The target is a pyridoxamine 5'-phosphate oxidase family protein from Chloroflexota, possibly a single domain of it: MFERNIEINMLNYARQRAIELLRSPQRVVLATSGPAGVQASEFPCEAIDLDLYLLLPRTSDHLFNLEHESTVTLLTSEWQLKGEAQIISPNAPDIELDLLREPGAEWCVLVRVDPCQVQIRREGGWGNLETIDLKSH

The starting binder is a nanobody (VHH): QVQLQESGGGLVQAGGSLRLSCAASGTTLRNWVRGWYRQAPGKERELVAGINSGGRTYYADSVKSRFTISRDNAKNTVYLQMNSLKPEDTAVYYCAAIGESDTLTFYWGQGTQVTVSS

Structure prediction before any mutation:
């Protein structure tokens, strides 16, 4: 019983660290796989808590891939994550994103990535990763 | 800096065809999504068609199979071939460009009128 409470507190701490890490406005590399092959492109990204939002042009090969494989990787210089991507209606209630206020947003589709695992790049480069395991909501 | 200029609009009878052109100046838009919006009086603008640098296209359901988008990177120009035109296609047509990796950067032209009479 006491060990379970310690585990819950450590998980809450890990989730809070991930929220703070992902909150910064940033550009991310989105990697998808599927019938269009492996695709990797950089996009502006906006985060709300643990949910990451990207605007992809309707012509993007990533969208064709996402129809068949929703597992994605997002990558920055400081972290990478594995998550599940969903195409979201921009008219959904309670979504308030700066990305949607741009004139070009009509050209795009909104994609939400729900992280499953975040790996933080530690001092010493690529081989030194701290892993934060997250469960989808 | 970047300027988009539409041409090829006009008056045409239903069932007819028009080809719209959009020339870009100021910089090459080779690695950009190029495309077309339209807006009819009293209606919201509608994304009609788009084409990325690799040739992947998007068409609105209302124009699918009747319209064809293409690009000529050497001329920095995109085209919209509009066949089997209907009165519902009457609108101002705007060409547009959006960054493939910078979806916050967006340019559009001044528009060209297309009128389809019955």
């Amino acid at each position: 019983m006491f060990e379970r409470n310690i585990e819950i507190n450590m998980l809450n701490y890990a989730r809070q660290r991930a929220i703070e890490l992902l909150r910064s406005p940033q550009r991310v590399v989105l990697a998808t796989s599927g019938p269009a092959g492996v695709q990797a492109s950089e996009f502006p990204c906006e985060a709300i808590d643990l949910d990451l939002y990207l605007l992809l042009p309707r012509t993007s090969d990533h969208l064709f891939n996402l129809e068949h494989e929703s597992t994605v990787t997002l990558l920055t210089s400081e972290w990478q994550l594995k998550g599940e991507a969903q195409i979201i209606s921009p008219n959904a209630p309670d979504i308030e994103l700066d990305l949607l206020r741009e004139p070009g947003a009509e050209w795009c589709v909104l994609v939400r990535v729900d992280p499953c695992q975040v790996q933080i790049r530690r001092e010493g480069g690529w081989g030194n990763l701290e892993t934060i395991d997250l469960k989808s909501h | 800096q970047v300027q988009l200029q539409e041409s090829g609009g006009g008056l045409v009878q239903a069932g007819g065809s028009l080809r719209l052109s959009c020339a870009a100046s100021g910089t090459t838009l080779r690695n950009w999504v190029r495309g077309w919006y339209r807006q009819a009086p009293g209606k919201e603008r509608e994304l009609v068609a788009g084409i990325n640098s690799g040739g992947r296209t998007y068409y609105a359901d209302s124009v699918k199979s009747r319209f064809t988008i293409s690009r000529d990177n050497a001329k920095n120009t995109v085209y919209l071939q509009m066949n089997s035109l209907k009165p519902e296609d009457t609108a101002v047509y705007y060409c547009a460009a959006i960054g493939e990796s910078d979806t916050l950067t967006f340019y559009w032209g001044q528009g060209t009128q297309v009128t389809v009479s019955s």

Residues are numbered sequentially along each chain, without an antibody numbering scheme. The site on the target comprises strand residues R27, S41 to P44, L55, P57 and C108, loops including R58 to S60 and E102 to G104, and helical residues D61, H62, F64, E106 and W107. At the start, the nanobody's CDR2 lies against target R58 to F64, its framework meets target E106 and W107, and CDR3 reaches across the strands. Every structure and every effect on binding described here is predicted by computation, not measured.

The first design, R56N/T103D, is less likely to bind than the start, by the model. In CDR2, binder R56 forms a salt bridge with target D61 and rests on T59 and F64, while CDR3's T103 sits among target F43, L55, P57 and C108. The mutations remove one charge pair and put a carboxylate in nonpolar surroundings. Either could be costly, but no reliable pose emerges.

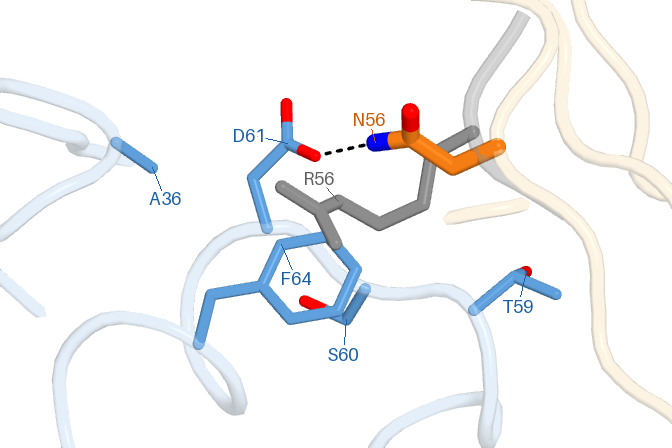
R56N near target T59, D61 and F64, with the old side chain gray, the new one orange and target residues blue. These views use one predicted model apiece and draw its polar contacts as dashes; the text counts only contacts that most of the models share.

Y58R/D102E is also inferior to the start by the score, and its placement is uncertain. Binder Y58 in CDR2 lies against target R58, so an arginine here may bring like charges together. In CDR3, glutamate keeps the charge with which D102 pairs with target R27, but lengthens its reach.

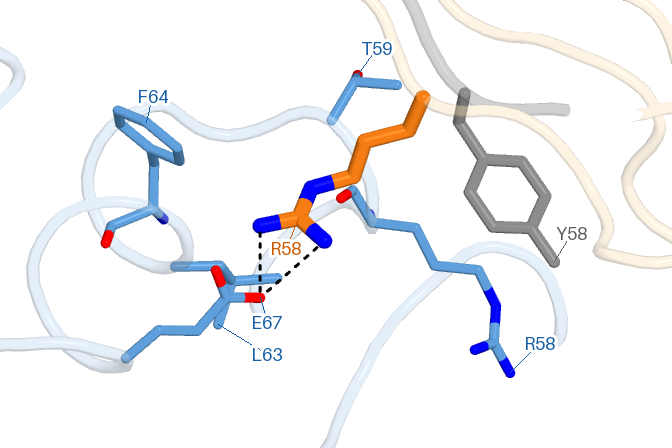
Binder Y58R near target R58, T59 and F64.

With V33D/D102N, the model finds binding more likely, and this becomes the best design so far. In CDR1, V33's contact with target P57 gives way to a hydrogen bond from D33 to target T59, and binder N52 gains one to target D61. Binder N102 gives up the R27 salt bridge, and several other contacts lapse, including binder T103's bond to the target L55 backbone. The new polar bonds may outweigh these losses, though neither mutation is tested alone.

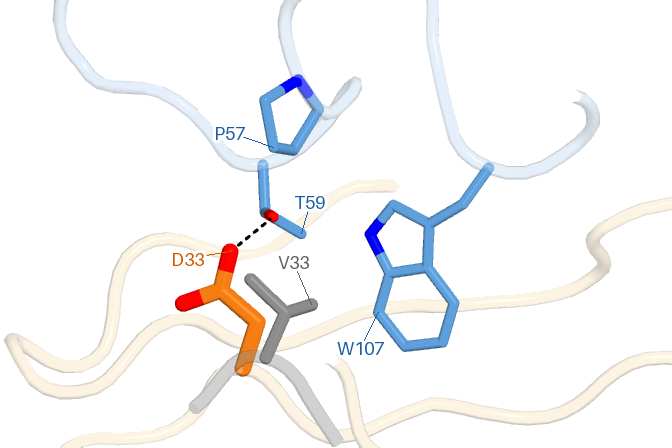
V33D near target P57, T59 and W107.

S101G leaves the score essentially unchanged and is not kept. This CDR3 serine only grazes target E42 to P44, and glycine is similarly remote from R27 and E42. Binder F106 loses its contact with target P103 at no evident cost.

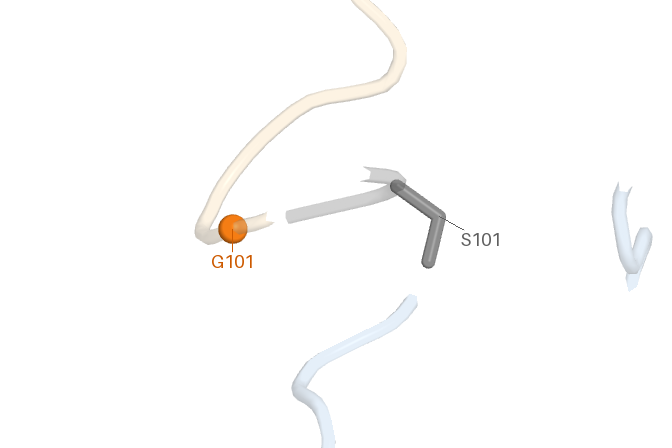
S101G, with the old binder laid onto the new pose and no target residue close enough to draw.

R56K/L104T is far less likely to bind, by the model, which yields no dependable pose. Binder R56 here hydrogen-bonds to the backbone of target R58 and S60 while pairing with D61, a network that lysine's single amino group would struggle to reproduce. Threonine also replaces the CDR3 leucine resting on target P44 and E102, so the cause remains ambiguous.

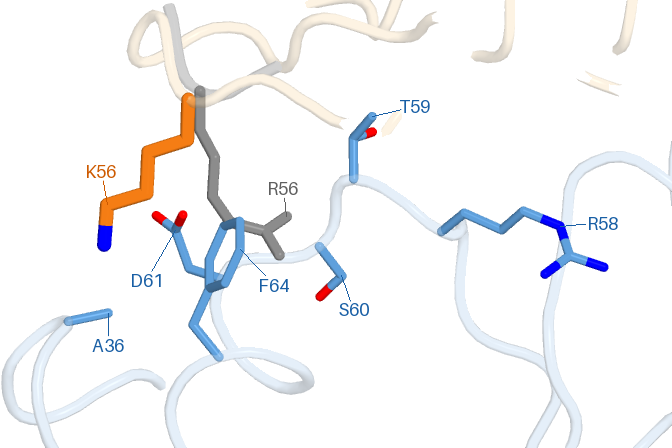
R56K near target R58, S60 and D61.

By the score, L104A is superior, and it is carried forward. Alanine abandons the leucine's packing on target P44 and E102 and only brushes E102 and P103. Lost contact does not explain a gain, though a smaller residue may let CDR3 settle more easily. The result suggests that missing leucine bulk was not what hurt R56K/L104T.

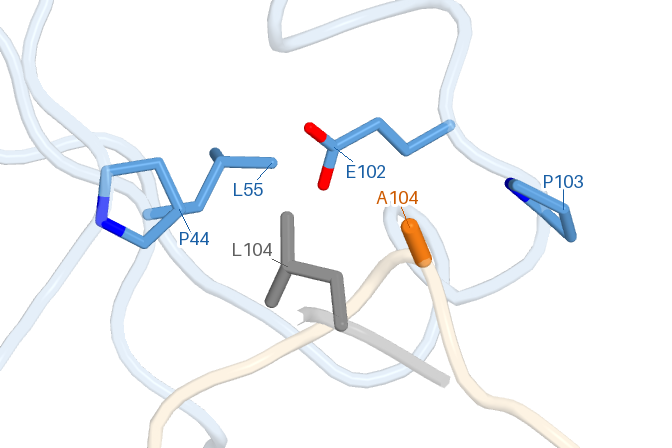
L104A near target P44, E102 and P103.

N52L/T103H scores as far inferior to the best design so far and cannot be placed reliably. Leucine cannot make the hydrogen bonds that N52, in CDR2, forms with target D61 and the T59 backbone. Histidine may also crowd the spot where binder T103 now bonds to target E102 and the G104 backbone and touches C108.

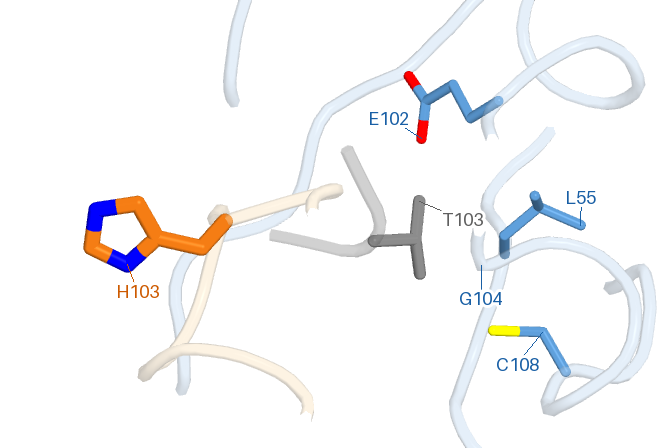
T103H, laid onto the earlier design's pose, near target L55, E102, G104 and C108.

T103A is about as likely to bind as the best design so far, by the model, and is not adopted. Alanine loses the contacts with target E102 and C108, but retains the backbone-to-backbone hydrogen bond with target G104 and packs against that residue. The threonine hydroxyl therefore appears dispensable.

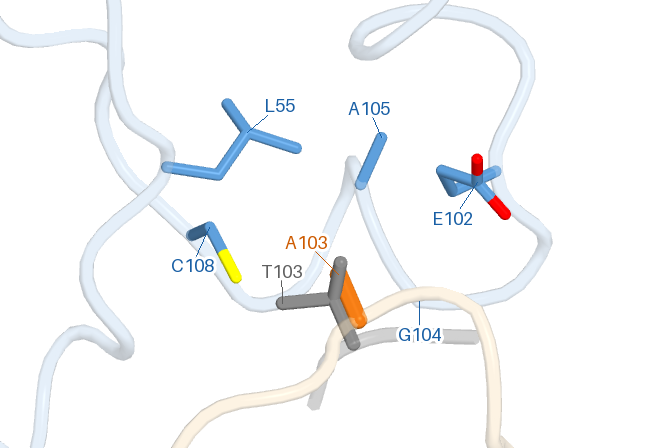
T103A near target E102, G104 and C108.

The model rates R56Y far less likely to bind and finds no trustworthy pose. The arginine lies against target F64 and forms a salt bridge with D61. Tyrosine could offer packing but no positive charge, and this isolated mutation suggests that arginine's charge and shape matter here.

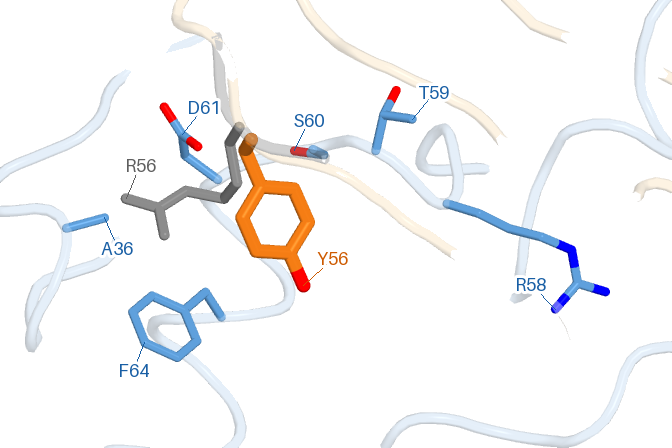
R56Y near target D61 and F64.

G35T/I51L is far inferior by the score, with an unresolved pose. Binder G35 in CDR1 and I51 in CDR2 make only glancing contact with target W107 and T59, respectively, which explains little. Threonine might crowd the tryptophan, or either mutation might disturb the nanobody's own packing.

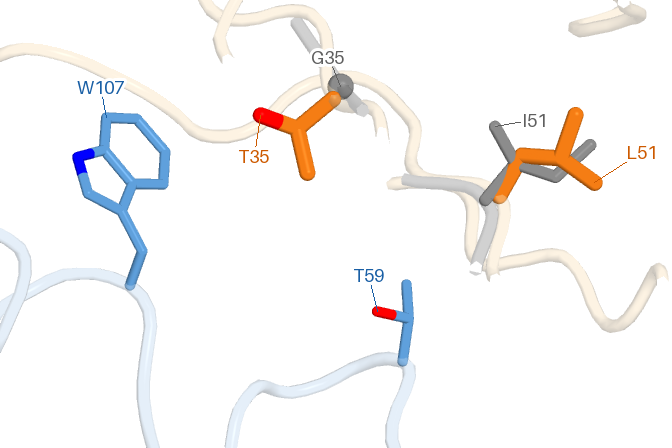
G35T/I51L near target T59 and W107.

For Y58D/T103S, modelled binding is much less likely, and no firm pose results. Aspartate could in principle pair with target R58, but removes the broad ring that lies against it. Serine retains a hydroxyl at binder position 103, where even alanine is tolerated, so suspicion falls mainly on losing the tyrosine.

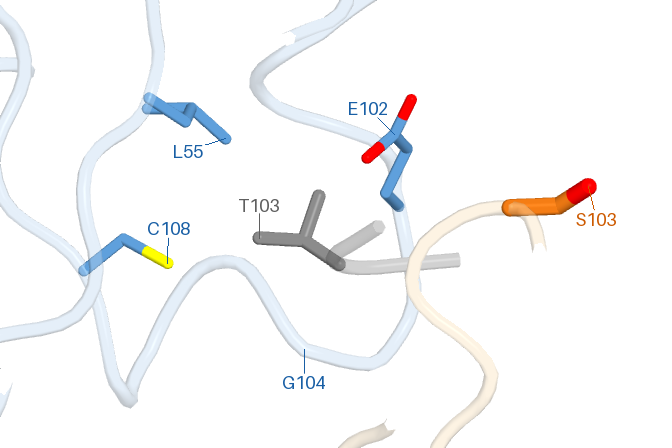
T103S, laid onto the earlier design's pose, near target E102, G104 and C108.

I98L is superior by the score and becomes the best design so far. This CDR3 residue keeps its contact with target W107 but exchanges target G104 for P57. Leucine branches farther from the backbone than isoleucine, which plausibly helps it span the proline and tryptophan rings.

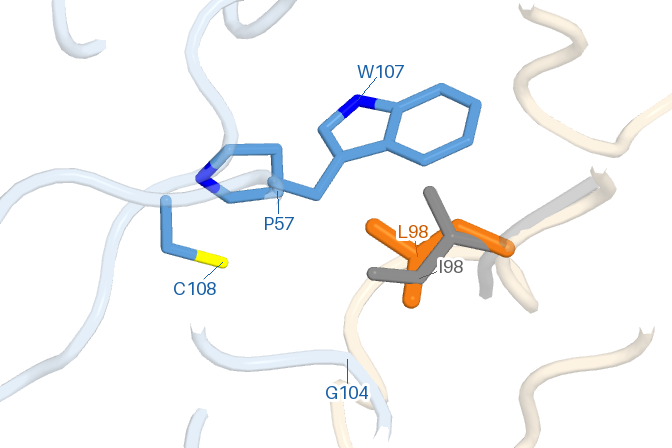
I98L near target P57, G104 and W107.

A97Q makes binding far less likely, by the model. The alanine, at the base of CDR3, only skims target W107, and glutamine finds no lasting contact, while binder N52 stops packing on target T59. These small changes hardly explain the drop, although the longer side chain may disturb the loop's seating.

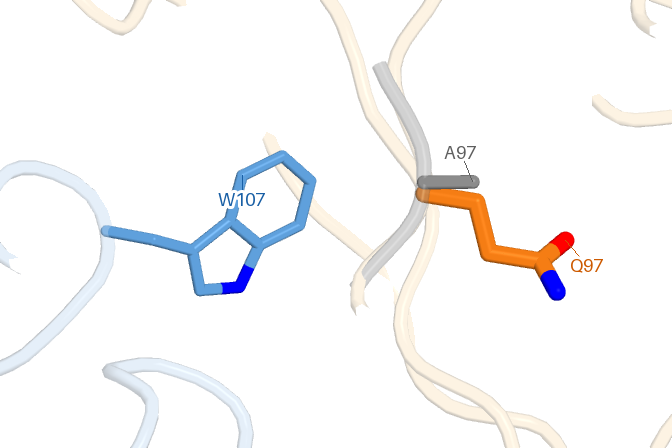
A97Q near target W107.

The score ranks G99L/T103P as superior, and both CDR3 mutations are retained. Binder P103 keeps the backbone bond with target G104 and packs on P44 and L55 in place of C108. Neither glycine nor leucine at binder position 99 holds a contact, but neighboring E100 now rests on target F43 and P57 and hydrogen-bonds to S60. Both mutations restrict backbone freedom and may shape the loop, but their contributions cannot be separated.

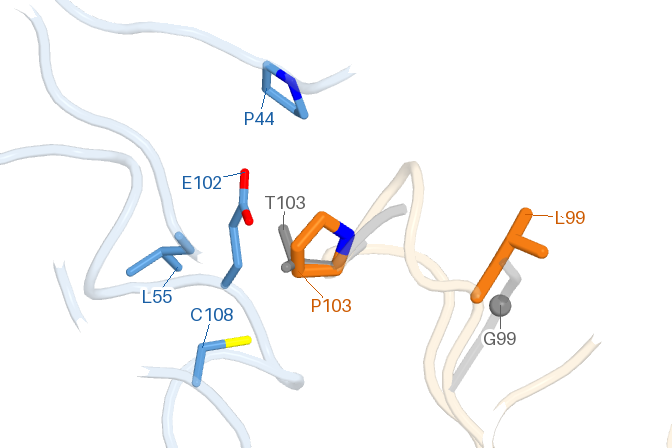
G99L/T103P near target P44, L55, E102 and C108.

W32Y makes no appreciable difference to the score and is set aside. Neither aromatic residue at this CDR1 position maintains contact with the target, consistent with a neutral exchange.

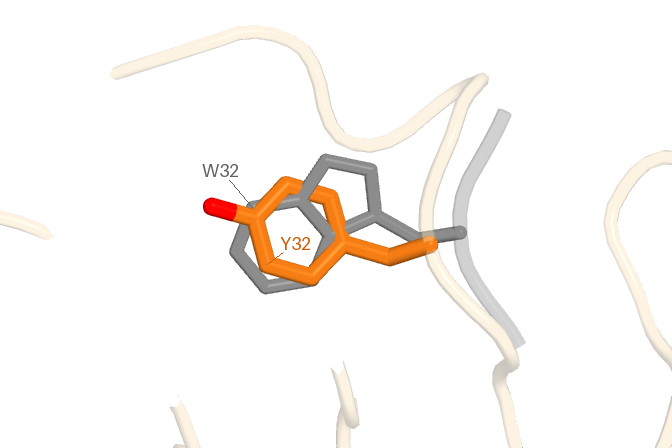
W32Y, with no target residue close enough to draw.

L98D is much less likely to bind, by the model, and has no credible pose. It replaces the leucine lying on target P57 and W107 with a short, charged side chain, probably sacrificing nonpolar packing and burying a carboxylate without a partner.

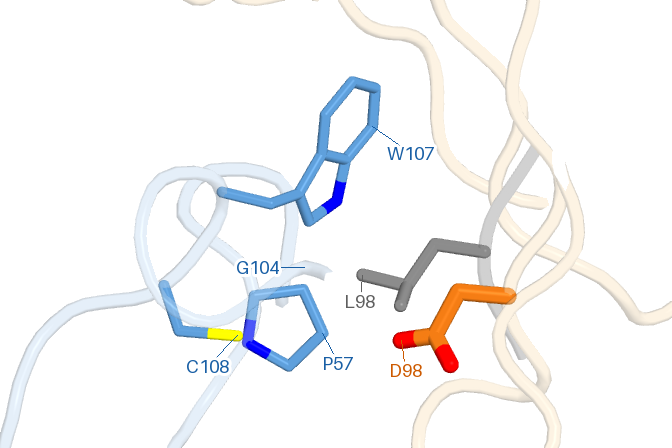
L98D near target P57 and W107.

R30I/G54R is roughly level by the score and is not kept. Position 30 in CDR1 has no stable target contact with either residue. In CDR2, R54 adds a salt bridge with target D61 where glycine made no contact, and binder P103 gains contact with target E102. Since binder N52 and R56 already engage D61, another partner may add little.

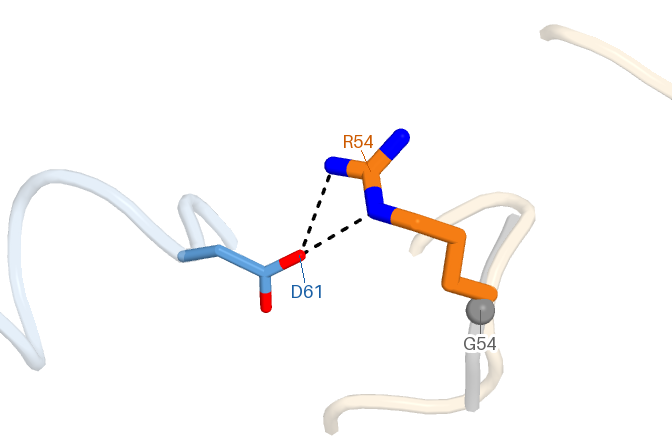
G54R near target D61.

The best design overall carries V33D/I98L/G99L/D102N/T103P/L104A. It is far superior to the start by the score, and its interface is predicted with confidence.

Its sequence is: QVQLQESGGGLVQAGGSLRLSCAASGTTLRNWDRGWYRQAPGKERELVAGINSGGRTYYADSVKSRFTISRDNAKNTVYLQMNSLKPEDTAVYYCAALLESNPATFYWGQGTQVTVSS

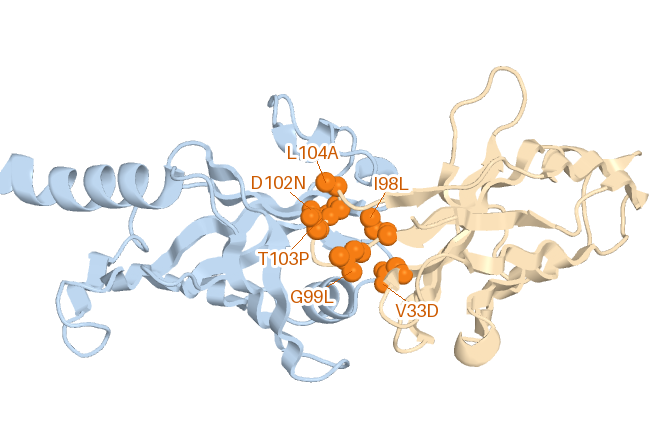
The whole final complex, with the target pale blue, the binder pale orange and side chains that differ from the start as orange spheres.

The predictions favor a binder that surrounds target W107 with nonpolar surface, supplied by Y37, L47, L98 and F106, with leucine at 98 also reaching target P57. Alongside this, target T59 and D61 are best served by polar partners: binder D33 and N52 for hydrogen bonds and R56 for a salt bridge. Binder Y58 supplies a ring against target R58, and framework R45 pairs with target E106. In CDR3, the model favors alanine over leucine at 104 and accepts a compact residue at 103 that preserves the backbone bond to target G104. Proline there, together with L99, accompanies E100's contacts with target F43, P57 and S60.

The clearest changes to avoid, by the model, are aspartate at binder position 98, glutamine at 97 and tyrosine at 56. Replacing binder N52, Y58, G35 or I51 also looks risky, though that evidence comes only from paired mutations. Extra contacts are no guarantee of a predicted gain: a second salt bridge to target D61 brings no evident benefit, whereas trimming binder L104 improves the score.